Tuning a minibinder against a Flavobacteriaceae thioesterase

The binder covered the exposed edge of a beta sheet on a thioesterase from Flavobacteriaceae. This surface offered backbone groups free for hydrogen bonding, a hydrophobic patch at one end, and polar and charged side chains farther along. Every structure and outcome described here came from computational prediction, and none was measured.

Target sequence: MTKKTLAYKGAVSINQSDTNGHMNVMHYINKYELAAMNMFTDVGYTRLYAKENNLGIIILEQQIKYYKELFEDDTIYIESHISSLARKVVQITHELYNGDTKELSGTAVITYAFLNKEIRKTVLIPDSIKNKLEDLLMPQKVEK

Starting binder, 63 residues: MEYYVKVSEETVDGLIFAVVRVYNDDGEKVFSFALAAGFDDDFDDDEATERVLEAAREFIEEQ

Structure prediction before any mutation:
């Protein structure tokens, strides 16, 4: 059973490119943010849910690797999976591909926490959200 | 190949991050790592700068 989600599909536009036509590093990060929003929506963490519960999501850790460059008008897609899940944090691995060549252009491993906005402190992942994240958790390799 | 490493401290939405960026010979960014250095008691990390530098060294060694 696959645990990877097609979390984003789009293209590199002119306003996302530098003067040489390469996708700007900040726009890689923006695409990973969009993928994450889709992943969280899929597990019930909608904008309405977040507002009603005074919740936000913050990034605690972000590791990014860059491989093949992306150019203006390239299509792209991101496959994402839950790579780690704990009481207060979830880690998502995002794999960004060139939509034409299918080559891996970059990866991001990002650790997210849930923030209660009223008290400005991190909280446990809400049970309903955590249960759905557990359903998507990628089987882990056993460390030797 | 030779790599160029830059370390910085960056603030985003009230969180302080230790950040490392690794560039190759052509000046292209090939790796970055950002780690929250202080927020609340559960995530305060006094060793964040050392940890991001170690991650960069590990990445370079794997190339």
């Amino acid at each position: 059973m696959t645990k990877k989600t097609l979390a984003y599909k789009g293209a590199v536009s002119i306003n996302q490119s530098d003067t040489n036509g390469h996708m700007n590093v900040m726009h890689y990060i923006n695409k990973y943010e969009l993928a994450a929003m889709n992943m969280f929506t899929d597990v019930g963490y909608t904008r309405l849910y977040a507002k009603e519960n005074n919740l936000g999501i913050i990034i605690l850790e972000q590791q990014i690797k860059y491989y093949k460059e992306l150019f203006e008008d390239d299509t792209i897609y991101i496959e994402s999976h839950i790579s780690s899940l704990a009481r207060k944090v979830v880690q998502i691995t995002h794999e960004l591909y060139n939509g034409d060549t299918k080559e891996l252009s970059g990866t991001a491993v990002i650790t997210y926490a849930f923030l209660n906005k009223e008290i400005r402190k991190t909280v446990l992942i809400p049970d309903s959200i955590k249960n759905k994240l557990e359903d998507l958790l990628m089987p882990q390799k056993v460390e030797k | 190949m030779e790599y160029y490493v830059k370390v910085s401290e960056e603030t985003v939405d009230g969180l302080i991050f230790a950040v490392v960026r690794v560039y190759n010979d052509d000046g292209e960014k090939v790796f970055s790592f950002a780690l929250a250095a202080g927020f609340d008691d559960d995530f305060d990390d006094d060793e964040a700068t050392e940890r991001v530098l170690e991650a960069a060294r590990e990445f370079i060694e794997e190339q």

The binder's third strand extended the target's sheet, with V30, S32, A34 and A36 making backbone hydrogen bonds to target Y66, I64, Q62 and L60, respectively. Between them, binder F31, F33 and L35 lay against the target strand from E61 to K65. Binder L15, F17, F39 and F43 gathered around the hydrophobic patch at target I58, I59 and L60. In each step, a script made changes to the incumbent, the best design so far.

Step 1 made F31L in the third strand and F39R in the loop after it, and predicted affinity was far lower. F31 had rested against target Q63 and K65, and F39 against target I58, L115 and T122. The variant could not be placed reliably, so its contacts were unknown. Shrinking one aromatic side chain and putting a charge near hydrophobic residues could each have hurt. The starting design remained the incumbent.

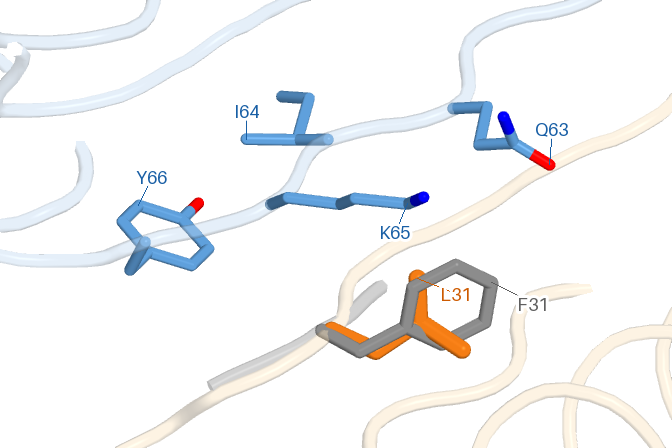
F31L near target Q63, I64, K65 and Y66, with the variant laid onto the earlier pose, the old side chain in gray, the new one in orange and target residues in blue. The close-ups each come from a single predicted structure, whose polar contacts are dashed; some don't hold up in repeat predictions, and the text doesn't count them.

Step 2 introduced two loop changes, E2R and E28R, which were predicted to stabilize the complex. Binder E28 had sat close to target E69, a pairing of like charges, whereas R28 lay against that glutamate with the opposite charge. Position 2 had no lasting contact in either form. Relief of repulsion at position 28 was therefore the likelier explanation, though it was not tested alone. Both changes were carried forward.

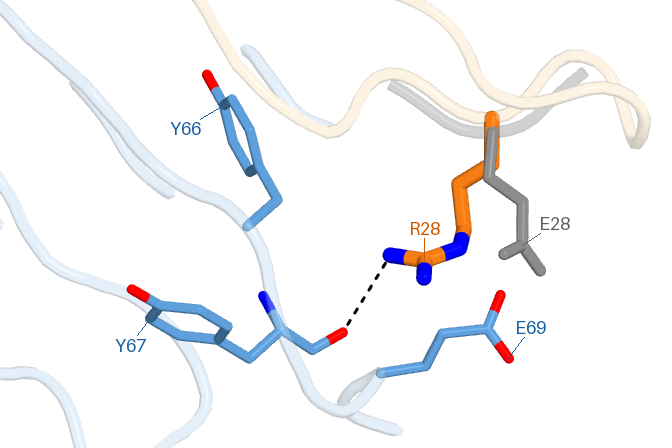
E28R beside target Y66, Y67 and E69.

In step 3, K29L in the loop before the third strand and F31D within it gave far lower predicted affinity. K29 had touched target V25 and Y66, and F31 target Q63 and K65, but the variant had no dependable binding arrangement. An aspartate might seem a good partner for a lysine, yet it offers little packing surface and is poorly suited to strands. The pair was discarded.

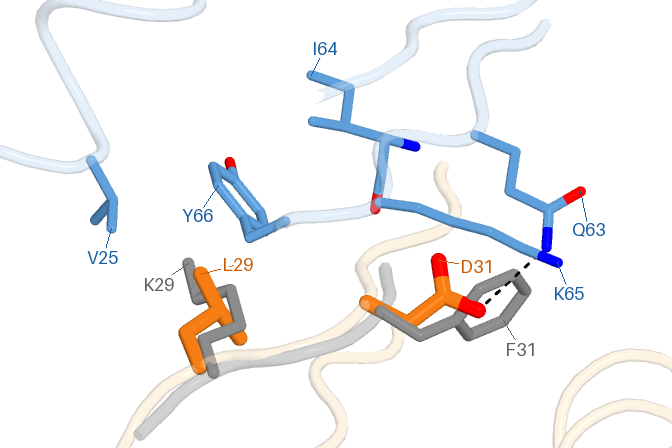
F31D and K29L with target V25, Q63, I64, K65 and Y66.

Step 4 paired K29L with A36V in the third strand, and predicted affinity was higher. L29 still met target V25 and Y66, and V36 kept the backbone bond and packing with target L60. Target E61 gained contact with binder F33 and lost a salt bridge to binder R51. Both new side chains may have fitted their nonpolar neighbors better, and both entered the incumbent. The result also made F31D the main suspect in step 3.

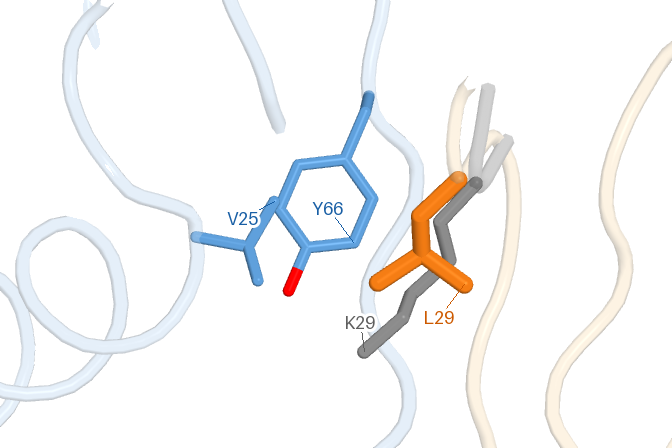
K29L next to target V25 and Y66.

Step 5 combined V12K in the first strand with F43Y in the loop after the third, and was predicted to stabilize the complex. V12 had made no regular contact, but K12 formed a salt bridge with target E33. F43 had touched target L60, V89 and T122; Y43 lay against target L60 and E61 and hydrogen-bonded to the latter. Binder R51 regained its bridge to target E61 as binder F33 left that residue, and binder F39 traded target L115 for L60. Either new polar interaction could have contributed, and both changes were kept.

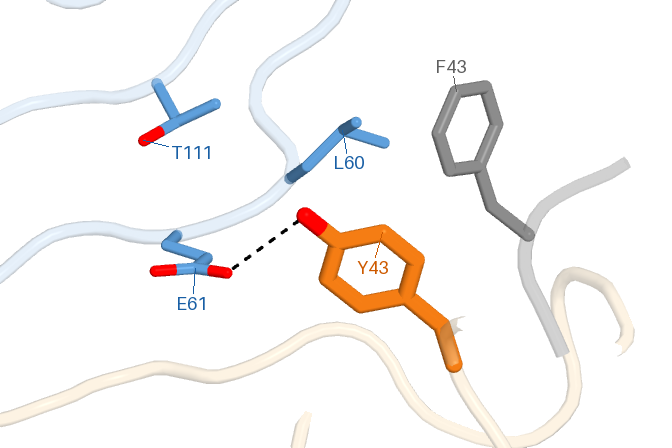
F43Y with target L60, E61 and T111, the old binder laid onto the new pose.

Step 6, F17Y and R21Y in the second strand, left predicted affinity essentially unchanged. Y17 stayed against target I59 and added a hydrogen bond to its backbone, while position 21 remained out of contact. Binder S32 and D40 also gained hydrogen bonds, but binder Y43 lost target E61 and binder F39 lost target L60. Gains and losses may have cancelled, and the incumbent stood.

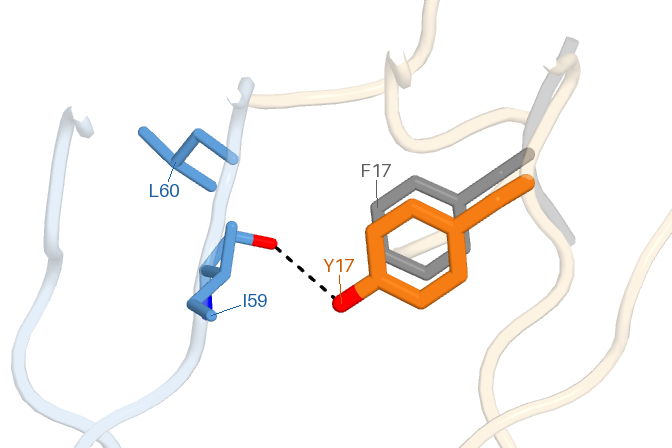
F17Y beside target I59 and L60.

Step 7 made L35T in the third strand and F59W in the helix, and predicted affinity was lower. T35 added a hydrogen bond to its existing partner, target E61, and W59 still met target K65. However, binder F33, F39 and Y43 lost packing against target Q62, L60 and E61, respectively. The new bond apparently did not make up for the disturbed fit, and neither change was kept.

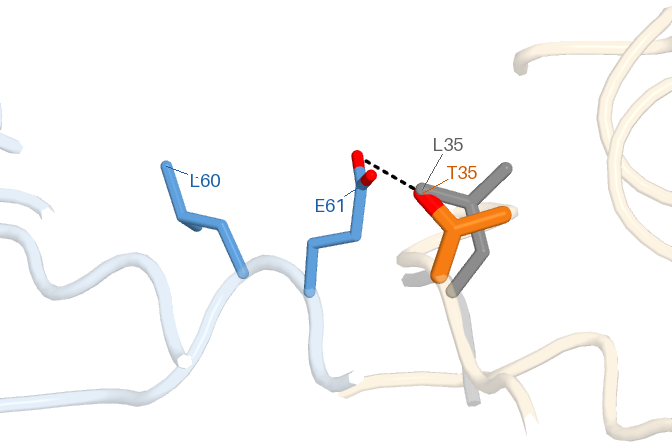
L35T near target L60 and E61.

In step 8, F33L in the third strand and E62D in the binder's helix were predicted to destabilize the complex. F33 had covered target Q62 and Q63, whereas L33 met target E61 and Q63. Binder position 62 lost a marginal contact with target K65, and binder F39 came away from target I58, L60 and T122. The ring at position 33 may have helped seat the wider interface. Both changes were dropped.

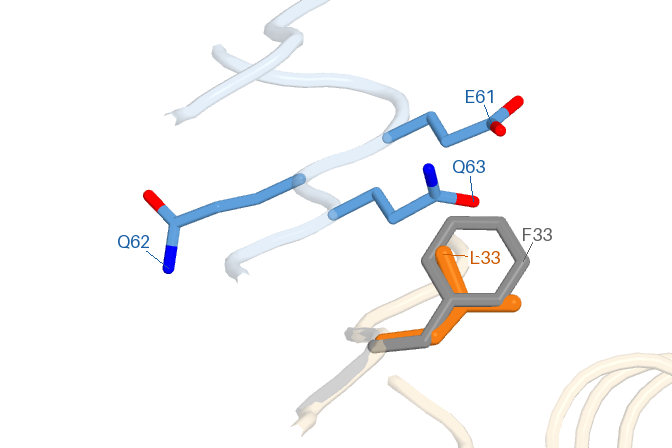
F33L with target E61, Q62 and Q63.

Step 9 tried L15W in the second strand with the loop change R28Y, giving lower predicted affinity. W15 kept target I58 and also reached target L115. Y28 still touched target E69, but lacked the arginine's salt bridge to it and its hydrogen bond to the backbone of target Y67. Those losses plausibly outweighed the added hydrophobic contact, although the bulky tryptophan may have had its own cost. The incumbent stayed.

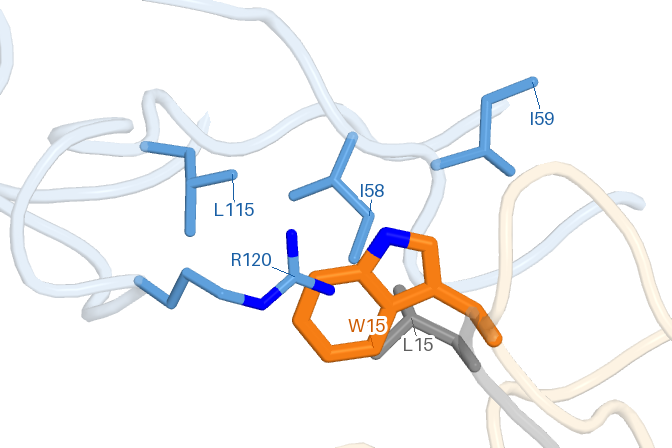
L15W among target I58, I59, L115 and R120.

With K12H in the first strand and R51Q in the helix, step 10 lowered predicted affinity. The salt bridges from K12 to target E33 and from R51 to target E61 both disappeared, and neither replacement found a steady partner. Glutamine is neutral and histidine mostly so, which suggested that positive charge mattered at one or both sites. The variant was set aside.

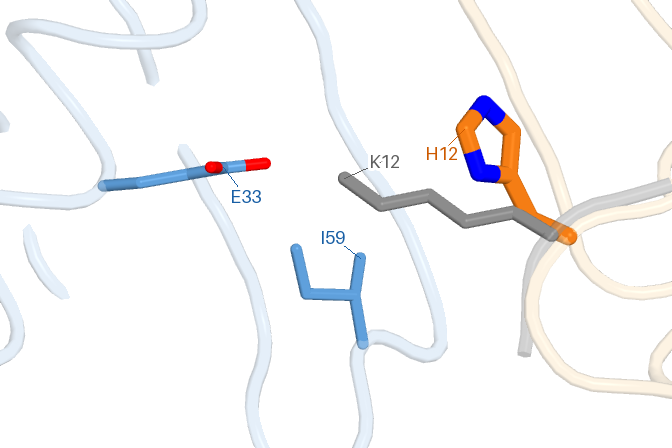
K12H with target E33 and I59.

Step 11, F17L in the second strand and Y43N in the loop, was predicted to destabilize the complex. L17 only grazed target I59, where the phenylalanine had packed, and N43 lost the tyrosine's contacts with target L60 and E61. The salt bridge from binder R51 went too. Both replacements were probably too short to cover what the rings had covered, and neither was retained.

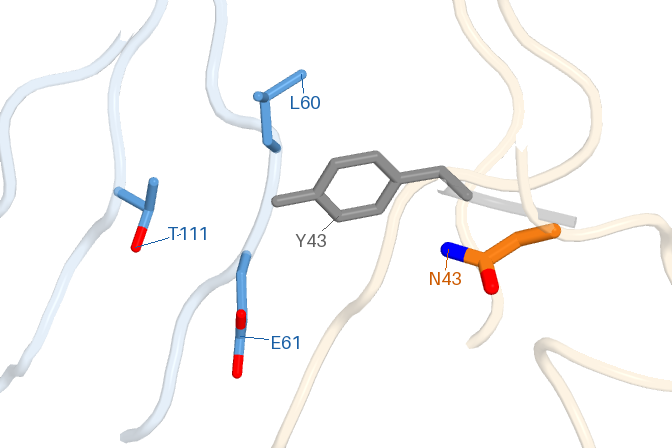
Y43N with target L60, E61 and T111.

Step 12 brought F33M in the third strand and Y43H in the loop, and predicted affinity fell. M33 exchanged target Q62 for E61, as leucine had, and binder F31 lost target Q63. H43 made no consistent contact, suggesting that a smaller polar ring could not stand in for tyrosine. The incumbent was unchanged.

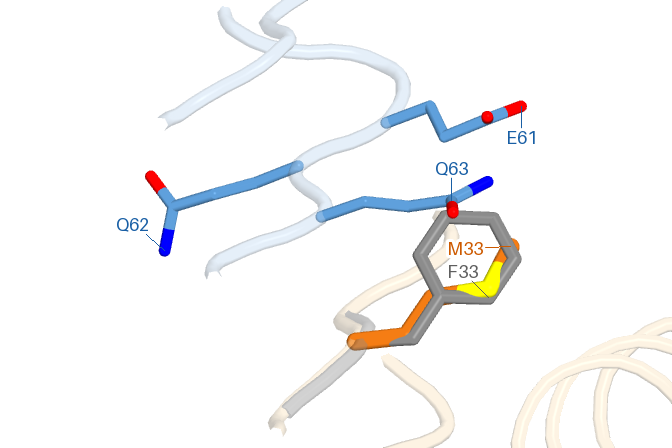
F33M beside target E61, Q62 and Q63.

In step 13, K12E in the first strand and the loop change F39L gave lower predicted affinity. Reversing the charge removed the salt bridge to target E33. F39 had lain against target I58, L60 and T122, whereas L39 merely brushed the first two, and binder Y43 lost its hold on target E61. The effects of charge and packing could not be separated, and both changes were discarded.

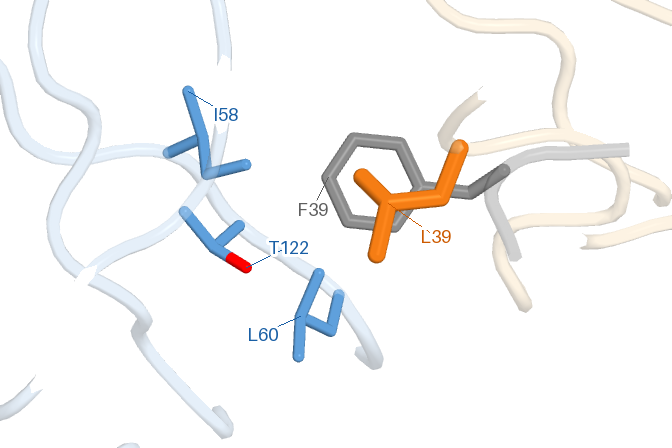
F39L near target I58, L60 and T122.

Step 14 made S32A in the third strand and F59I in the helix, which were predicted to destabilize the complex greatly. A32 preserved the backbone bond to target I64, but binder I59 scarcely reached target K65, where F59 had rested. Binder F31 and F33 lost target Q63 and Q62, respectively. F59 may have braced these strand residues, though a role for the serine hydroxyl could not be excluded. The incumbent held.

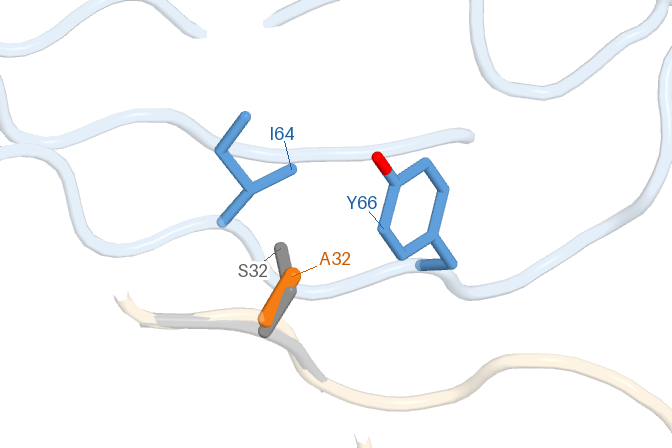
S32A with target I64 and Y66.

Step 15 combined F33L and F59I, and predicted affinity was far lower. L33 kept only target Q63, and binder I59 had no steady contact. Binder F31 lost target Q63, and binder Y43 lost target E61. Both variants carrying F59I had now fallen sharply, which strengthened the case for a ring there without isolating it. Neither change was carried forward.

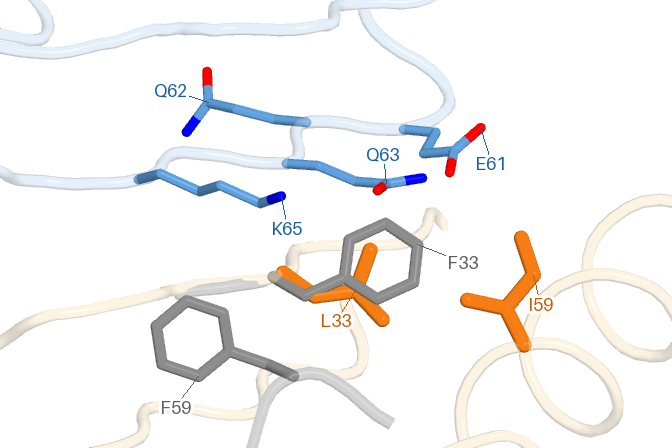
F33L and F59I with target E61, Q62, Q63 and K65.

Step 16 placed F31Y and V36D in the third strand, and the pair was predicted to destabilize the complex strongly. Y31 kept its packing and added a hydrogen bond to target Q63, while D36 retained the backbone bond and contact with target L60. Binder F39 shifted from target L60 to L115, and binder Y43 lost target E61. The contacts alone did not explain so large a fall; burying a carboxylate against a leucine was a plausible cause. The variant was rejected.

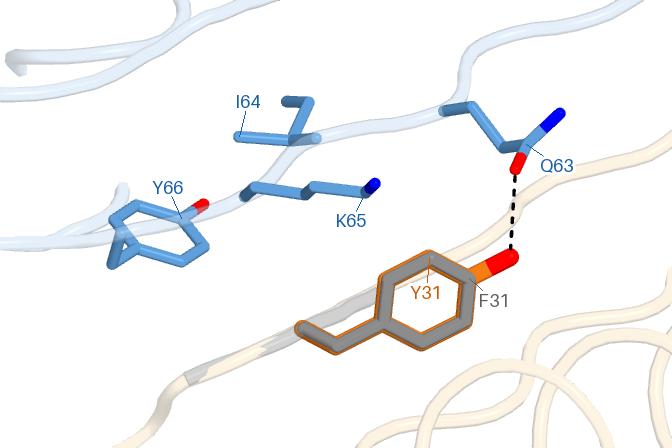
F31Y near target Q63, I64, K65 and Y66.

The best design was the incumbent from step 5, carrying E2R, V12K, E28R, K29L, A36V and F43Y. Its predicted affinity was far higher than that of the start, and its interface was modelled with confidence.

Final binder: MRYYVKVSEETKDGLIFAVVRVYNDDGRLVFSFALVAGFDDDYDDDEATERVLEAAREFIEEQ

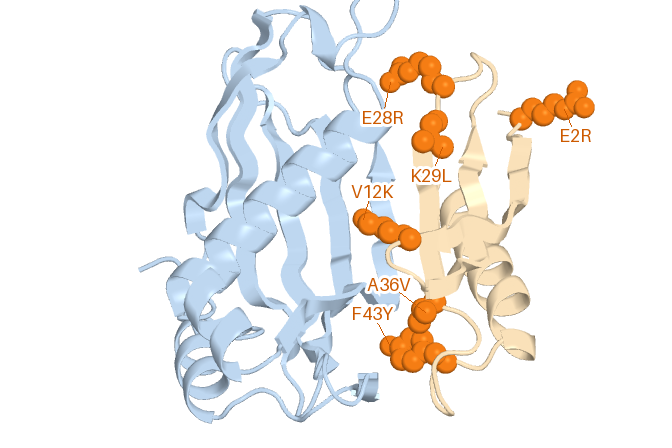
The whole final complex, with the target in pale blue, the binder in pale orange and side chains that differ from the start as orange spheres.

The predictions favored a binder that paired positions 30, 32, 34 and 36 with the target's sheet edge and surrounded those backbone bonds with close packing. That meant leucine at binder position 29 against target V25 and Y66, valine at 36 against target L60, and phenylalanines at 31, 33 and 59 over target Q62, Q63 and K65. Binder L15, F17 and F39 covered the hydrophobic patch, while binder L35 and Y43 met target E61. Positive side chains were favored at binder positions 12, 28 and 51, facing target E33, E69 and E61, respectively.

Because changes came in pairs, each single preference remained an inference. Taken together, the predictions argued against shrinking the interface rings, removing those positive charges, putting charge at binder positions 31, 36 or 39, or adding a hydrogen bond at the expense of the surrounding packing.